The target was a SnoaL-like domain-containing protein.

Target sequence: MKTNLKFTVLTFLLLTITSCTGQSSKVDLLNENFPEAQQEVMETFGAIAQSLKDGDMDKLISFHAYGPKFTEFKNGERRNDDVANEEHERTVFGGVTEVVKFDANDLQVAVYGDVANVTFHSDFELKFGENLVVVNDQISLLFLKTLEGWKIVAEHHSPLNK

Starting binder sequence: MRVEYLGADARLDRHSFRFQGPDGRLYVMDVTYDPSDPENPTVQVDVRRDGEDEVLLTLIRPAQFKGLLMSFAEAAMVMSANMDEVLEFLRQ

Structure prediction before any mutation:
Amino acid sequence: MKTNLKFTVLTFLLLTITSCTGQSSKVDLLNENFPEAQQEVMETFGAIAQSLKDGDMDKLISFHAYGPKFTEFKNGERRNDDVANEEHERTVFGGVTEVVKFDANDLQVAVYGDVANVTFHSDFELKFGENLVVVNDQISLLFLKTLEGWKIVAEHHSPLNK
Amino acid sequence: MRVEYLGADARLDRHSFRFQGPDGRLYVMDVTYDPSDPENPTVQVDVRRDGEDEVLLTLIRPAQFKGLLMSFAEAAMVMSANMDEVLEFLRQ
Repeated sequence: MKTNLKFTVLTFLLLTITSCTGQSSKVDLLNENFPEAQQEVMETFGAIAQSLKDGDMDKLISFHAYGPKFTEFKNGERRNDDVANEEHERTVFGGVTEVVKFDANDLQVAVYGDVANVTFHSDFELKFGENLVVVNDQISLLFLKTLEGWKIVAEHHSPLNK
Repeated sequence: MRVEYLGADARLDRHSFRFQGPDGRLYVMDVTYDPSDPENPTVQVDVRRDGEDEVLLTLIRPAQFKGLLMSFAEAAMVMSANMDEVLEFLRQ
């Protein structure tokens, strides 16, 4: 037992050293597909859309990672920070009596490890009293995977020309 | 009524909406916010024919909101609140 223990420890140490030499640490972010993350981002995007349809502004806001790195451009406006974005998102359905249509056409989800770029054409139909307002935009959402899930860190909105 | 949102002009703090008038022609409602008096901000509604610059009707209202900028939802509420008056004007 004592003599076998010395040989066992030496053999075990040698196997451990050999095992540590074969691992590559670099991921090809451009060409790897990240299929699990792809599915997670698609589910997150669906939950964002549902929060808008439900008028659940607290839930909608929860999908954003606010702070000094957050940024938004829209409609040729000067930069909107996280404070301006939250105010907008909390009031976007102010006066809406019905969400008649909420479609994301030409949707693309591009995952680069813990970062995803989601791009689409919005086709929203929102009722304000007796008026049905049709909104068509081109939208880009940049997501980061955090400890709390996928969160929006940047947005761009512009009119979609017909 | 079906109304197409045409977007915003951030320099003018203006949101624009296209709709069909009672004559079957297309018109545009431009909703412009003036926050220059922060205690009494106003909105201006201008109606023009689609593709033309001539203003056919101007309505000025107290804003039912305050701040430095008008949101899409605030502009849409102003549009909705004034649409019946605009349509009545266009019937003449």

None of the binders described here was made or assayed, and all structures and effects on binding are computational predictions.

## Trial 1: R2N+S80I

R2N+S80I likely disfavored complex formation, and strongly. In the starting design, which served as the first incumbent (the best design so far), binder R2 on the first strand formed a salt bridge with target E125 and lay against V134. Binder S80, on the first helix, rested on target F128 and hydrogen-bonded to its backbone and to N131. The variant could not be placed on the target with confidence, so its contacts were unknown. Asparagine lacks the charge for a salt bridge and isoleucine has no hydroxyl, so either mutation could have been responsible.

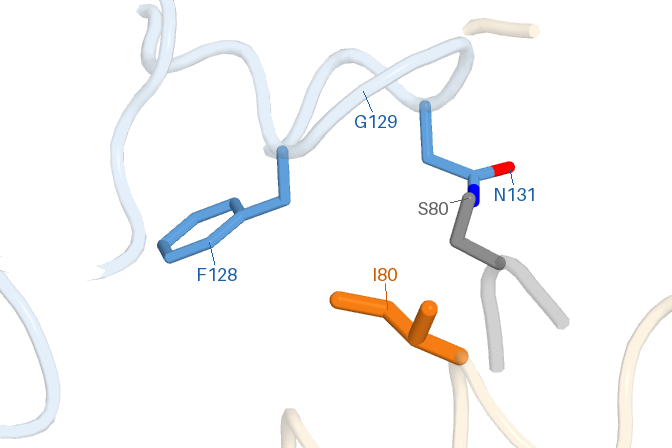
S80I is shown near target F128, G129 and N131, with the old side chain in gray, the new one in orange and target residues in blue. The close-ups each come from a single predicted structure, whose polar contacts are dashed; a bond that most other predictions lack is treated as absent in the text.

## Trial 2: M77L+S80R

For M77L+S80R, the predicted result was much poorer binding than the incumbent's. Binder L77 touched target G95 and F128, just as methionine had. R80 lay against target F128 and G129 but made neither of the serine's hydrogen bonds, and binder M83 lost contact with N131. The altered contacts pointed to S80R, whose long side chain may not have fitted a site suited to a small polar group, although the pair alone could not establish this.

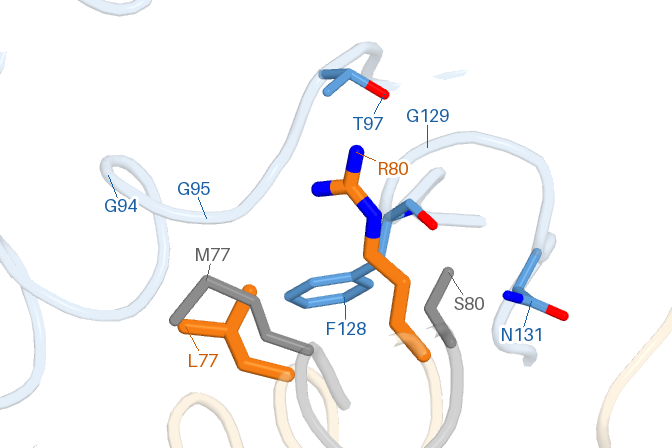
M77L+S80R is shown with target G95, F128, G129 and N131.

## Trial 3: M83N

The M83N variant's predicted affinity was far lower than that of the incumbent. Binder M83, one helical turn beyond S80, had rested against target N131, and with asparagine in its place no reliable model of the complex emerged. A shorter, polar side chain may have failed to cover that surface, or may have weakened the helix, since asparagine favors helices less than methionine does. The loss was larger than this modest contact would readily explain.

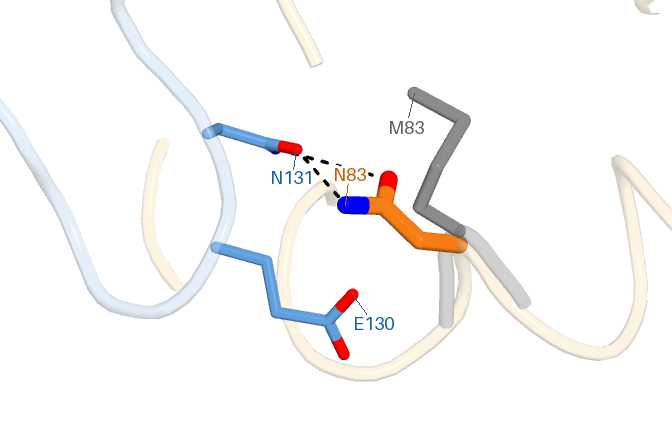
M83N is shown beside target E130 and N131.

## Trial 4: E4I+L69R

E4I+L69R appeared to help binding in the prediction, and the variant became the incumbent. On the binder's first strand, E4I exchanged a salt bridge with target K162 for nonpolar contact with V134. Binder L69, in a loop, had made no consistent contact, whereas R69 hydrogen-bonded to target N80 and to the backbone of R78 and R79. Binder A73 lost its contact with target G94.

Arginine's length and its hydrogen-bond donors suit a loop with exposed backbone carbonyls, while the β-branched isoleucine suits a strand. Both mutations were plausible contributors, and both were carried forward.

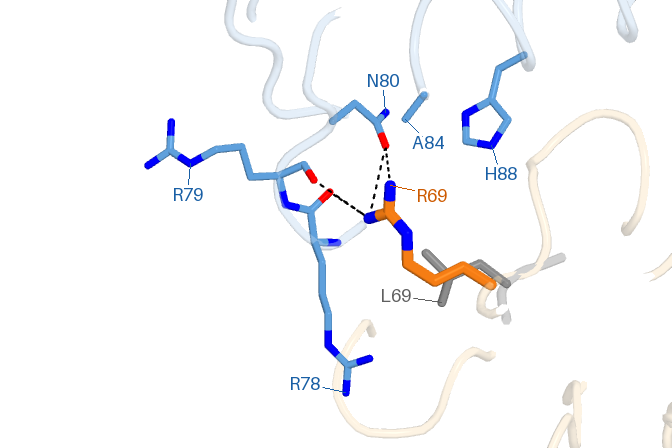
L69R is shown with target R78, R79 and N80.

## Trial 5: E74D

The computed affinity of the E74D variant came out about even with the incumbent's, and the mutation was not retained. Binder position 74 lay on the first helix, but neither glutamate nor aspartate engaged the target consistently. Shortening the side chain while keeping its charge evidently changed little.

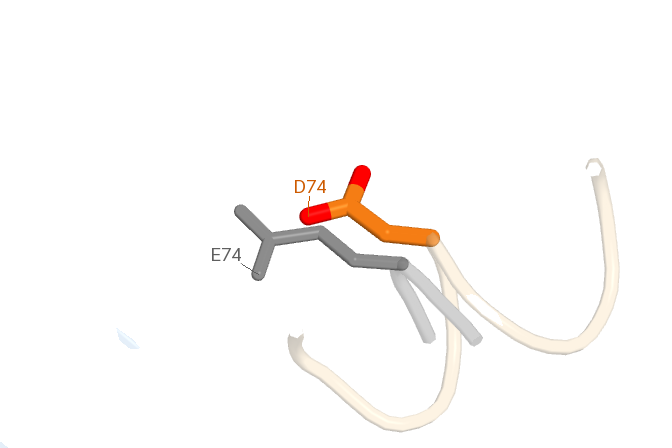
E74D is shown alone, as no target residue lay close enough to be drawn.

## Trial 6: A10K

A10K was predicted to disfavor complex formation and was discarded. In the incumbent, binder loop residue A10 sat against target E77 and R78, and its backbone hydrogen-bonded to G76 and R78. K10 kept only the contact with E77 and formed no salt bridge there. The small alanine probably allowed a close approach between the two loops that lysine, larger and of the same charge as target R78, did not.

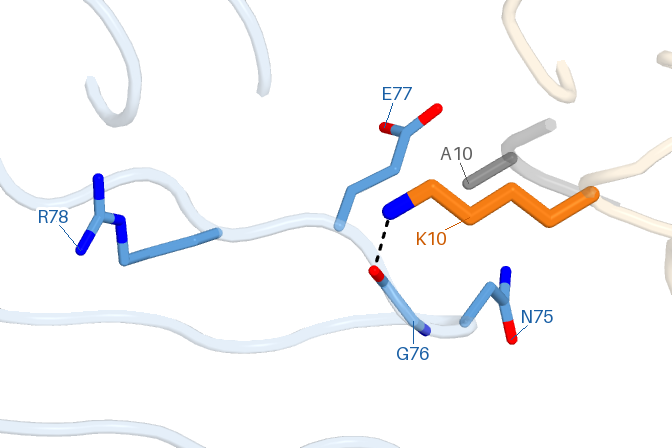
A10K is shown beside target N75, G76, E77 and R78.

## Trial 7: M1K+A8K

With M1K+A8K, modelled binding was essentially unaffected, and the incumbent stood. Binder K1 preserved the backbone hydrogen bonds to target E130 and L132, which require no particular side chain. At the other end of the strand, binder A8 had formed a backbone hydrogen bond with target N75 and touched G76 and E77. K8 touched N75 and gained a salt bridge to E77, but gave up the hydrogen bond and the G76 contact. Binder A73 also lost contact with target V92. The new charge pair may simply have offset these losses.

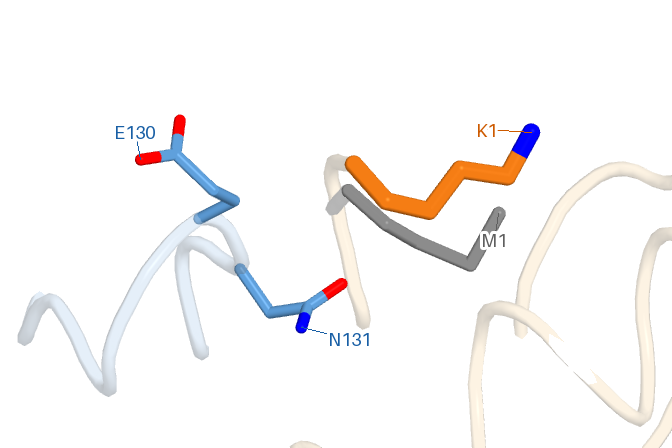
M1K is shown next to target E130 and N131.

## Trial 8: A76E

The A76E variant's predicted affinity was about the same as the incumbent's, so it was not adopted. Binder E76, on the first helix, lay against target F128 as alanine had, presumably through its aliphatic portion. Elsewhere, binder D13 gained a salt bridge with target R78, and the backbone of binder F72 a hydrogen bond to E77. In exchange, binder F72, M77 and M79 lost contact with target L126, F128 and N131, respectively. The interface seemed to accommodate the glutamate by trading packing for polar interactions.

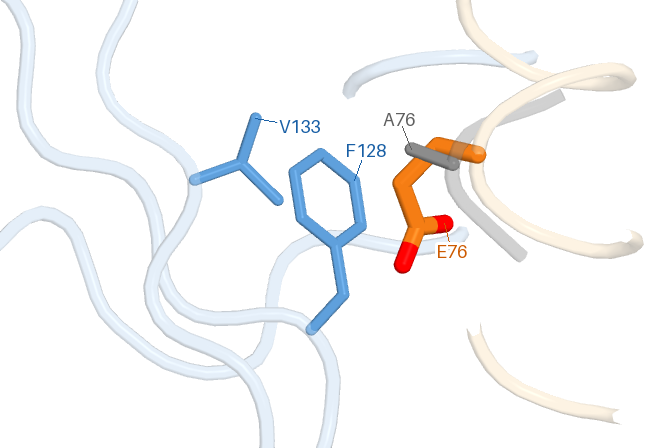
A76E is shown with target F128 and V133.

## Trial 9: M1V+E74Q

M1V+E74Q seemed to improve binding in the model, and both mutations passed into the new incumbent. The contacts did not explain the gain: binder V1 made the same backbone hydrogen bonds to target E130 and L132 as methionine, and Q74, like E74, had no lasting contact with the target. Valine's preference for strands or the removal of a negative charge may have helped, but the two effects were not separated.

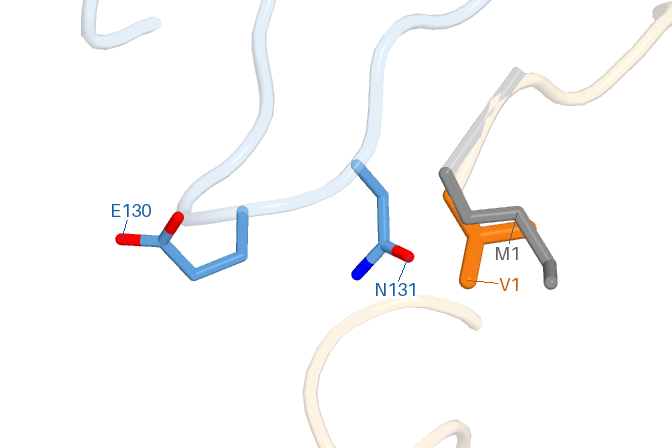
M1V is shown next to target E130 and N131.

## Trial 10: M77Q+S80N

In predicted affinity, M77Q+S80N came out roughly level with the incumbent, which was kept. Binder Q77 retained the contacts with target G95 and F128 and added a hydrogen bond to the backbone of G94. Binder N80 still touched F128 and hydrogen-bonded to N131, but no longer bonded to the F128 backbone. Binder S71 and A73 lost contact with target H88 and V92, respectively.

Unlike isoleucine and arginine, asparagine at position 80 appeared in a variant that held its ground. This suggested that a compact side chain able to bond to target N131 was sufficient, though Q77 may have compensated for some loss.

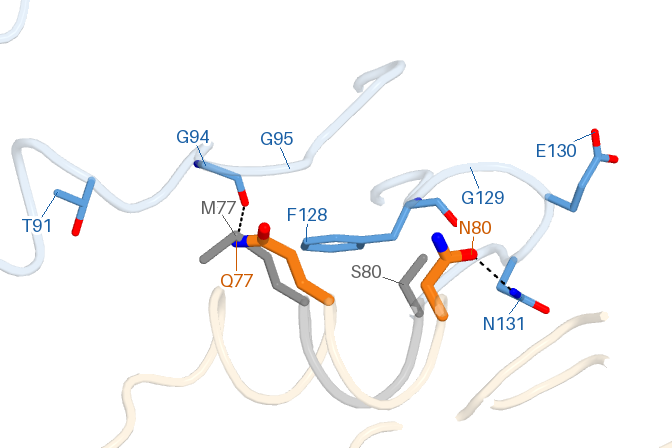
M77Q+S80N is shown with target G94, G95, F128 and N131.

## Trial 11: M77L

M77L alone likely left complex formation unaffected and was not carried forward. Leucine, a hydrophobic residue of similar size to methionine, reproduced its contacts with target G95 and F128. Although the incumbent had changed since trial 2, this result strengthened the inference that S80R had caused the large predicted loss there.

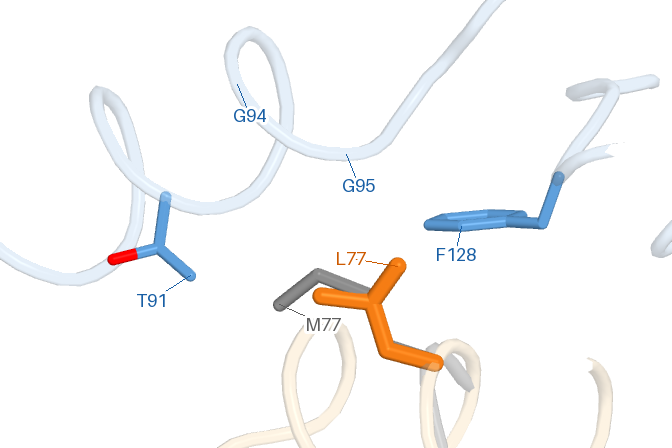
M77L is shown with target T91, G94, G95 and F128.

## Trial 12: L6F+R69I

The prediction for L6F+R69I was much poorer binding, and the incumbent remained. Binder L6, on the first strand, had lain against target K162, whereas F6 only grazed P159. Binder I69 made no consistent contact, forfeiting the arginine's hydrogen bonds and packing along target R78 to N80. Binder Y5 also lost contact with target N75, and A8 lost both its backbone hydrogen bond to N75 and its contact with G76.

Isoleucine could not replace arginine's donors, and the bulkier phenylalanine may have displaced the strand. The share of each mutation remained unresolved.

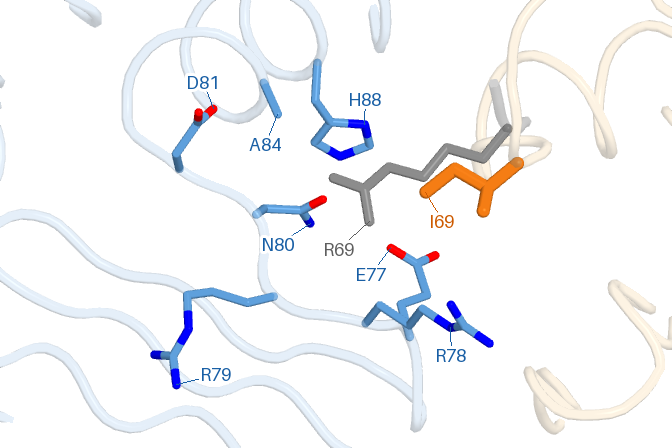
R69I is shown with target E77, R78, R79 and N80.

## Trial 13: S71N

The S71N variant's computed affinity was higher than the incumbent's, and it became the new incumbent. Binder residue 71, in the loop leading into the first helix, touched target H88 both as serine and as asparagine. After the mutation, its neighbor F72 reached H88 as well. Because this was a single mutation, the gain could be assigned to it. Asparagine may have adjusted the start of the helix so that the aromatic ring sat better against the histidine.

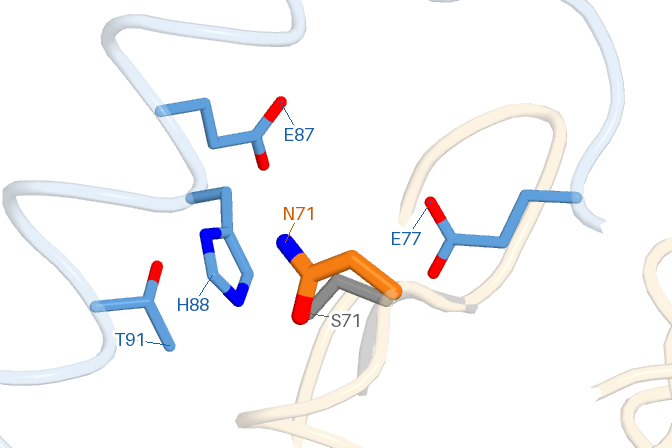
S71N is shown with target E77, E87, H88 and T91.

## Trial 14: L6F+M79R

L6F+M79R appeared to hurt predicted binding severely and was rejected. In the incumbent, binder L6 lay against target N161 and K162, and binder M79, on the helix, against N131. The variant gave no trustworthy bound arrangement from which to read new contacts. L6F had now featured in both this large loss and that of trial 12, which cast suspicion on the aromatic ring. It was never tried alone, however, and a charged arginine beside N131 could also have been disruptive.

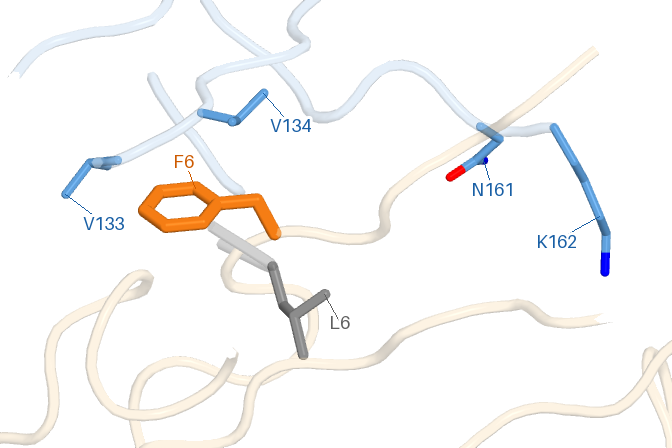
L6F is shown with target V133, V134, N161 and K162.

## Trial 15: R69L+N71S

The predicted affinity of R69L+N71S fell far behind that of the incumbent, which was retained. Both mutations restored starting residues. Binder S71 still touched target H88, but L69 lost the hydrogen bonds to N80 and the backbone of R78 and R79, and found no steady contact in their place. Undoing S71N presumably accounted for part of the decline. Its size, together with trials 4 and 12, suggested that the arginine also mattered and that an aliphatic residue could not substitute for it.

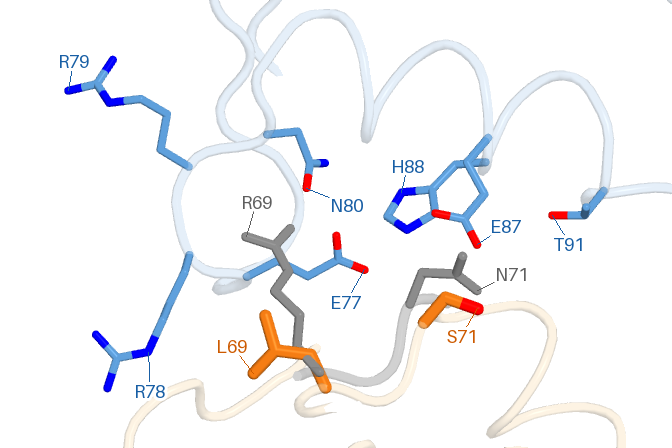
R69L+N71S is shown with target R78, R79, N80 and H88.

## Trial 16: A73S+M77H

A73S+M77H likely disfavored complex formation, and neither mutation was kept. On the binder helix, A73 had nestled against target T91 and V92, while S73 instead hydrogen-bonded to the T91 backbone. Binder H77 maintained contact with target G95 and F128, but F72 lost the H88 contact gained in trial 13. The new hydrogen bond apparently did not repay the lost packing. Either the serine's hydroxyl or the histidine's rigid ring could have shifted the helix.

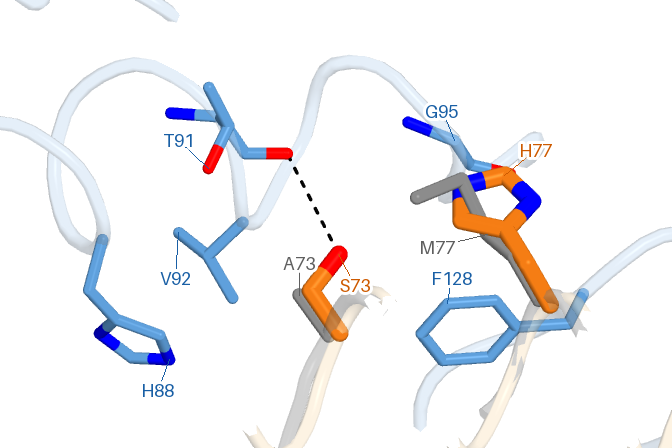
A73S+M77H is shown with target H88, T91, V92, G95 and F128.

## The best design and the target's preferences

The best design overall was the incumbent from trial 13, carrying M1V+E4I+L69R+S71N+E74Q. It was predicted to bind far better than the starting design, and its interface was modelled with confidence.

Final binder sequence: VRVIYLGADARLDRHSFRFQGPDGRLYVMDVTYDPSDPENPTVQVDVRRDGEDEVLLTLIRPAQFKGLRMNFAQAAMVMSANMDEVLEFLRQ

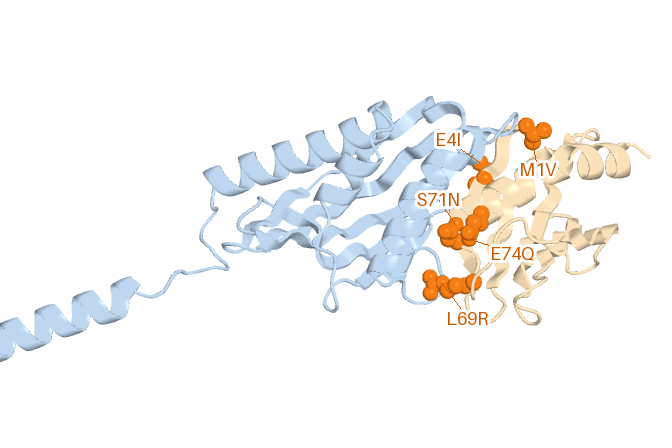
The final complex is shown with the target in pale blue, the binder in pale orange and the side chains that differ from the start as orange spheres.

The predictions favored a binder whose first strand paired, through the backbones of residues 1, 3 and 5, with target E130, L132 and V134. Valine at 1 and isoleucine at 4 suited this strand, R2 supplied a salt bridge to target E125, and L6 lay against N161 and K162. Along the target loop from N75 to N80, the models preferred a small alanine at binder position 10 and an arginine at 69 donating hydrogen bonds.

On and just before the binder helix, the favored arrangement placed N71 and the aromatic F72 against target H88, and A73 against T91 and V92. Binder F72, A76 and M77 gathered around target F128, with some latitude at 76 and 77, while position 74 made no steady contact. Near target N131, the predictions favored a compact hydrogen-bonding residue at 80, flanked by methionines at 79 and 83.

The clearest mutations to avoid were A10K and M83N, each predicted to weaken binding on its own. Evidence from paired mutations also weighed against isoleucine or arginine at 80, aliphatic residues at 69 and phenylalanine at 6, and more tentatively against R2N, M79R and A73S+M77H. New salt bridges or hydrogen bonds were not reliably rewarded when they came at the expense of existing contacts.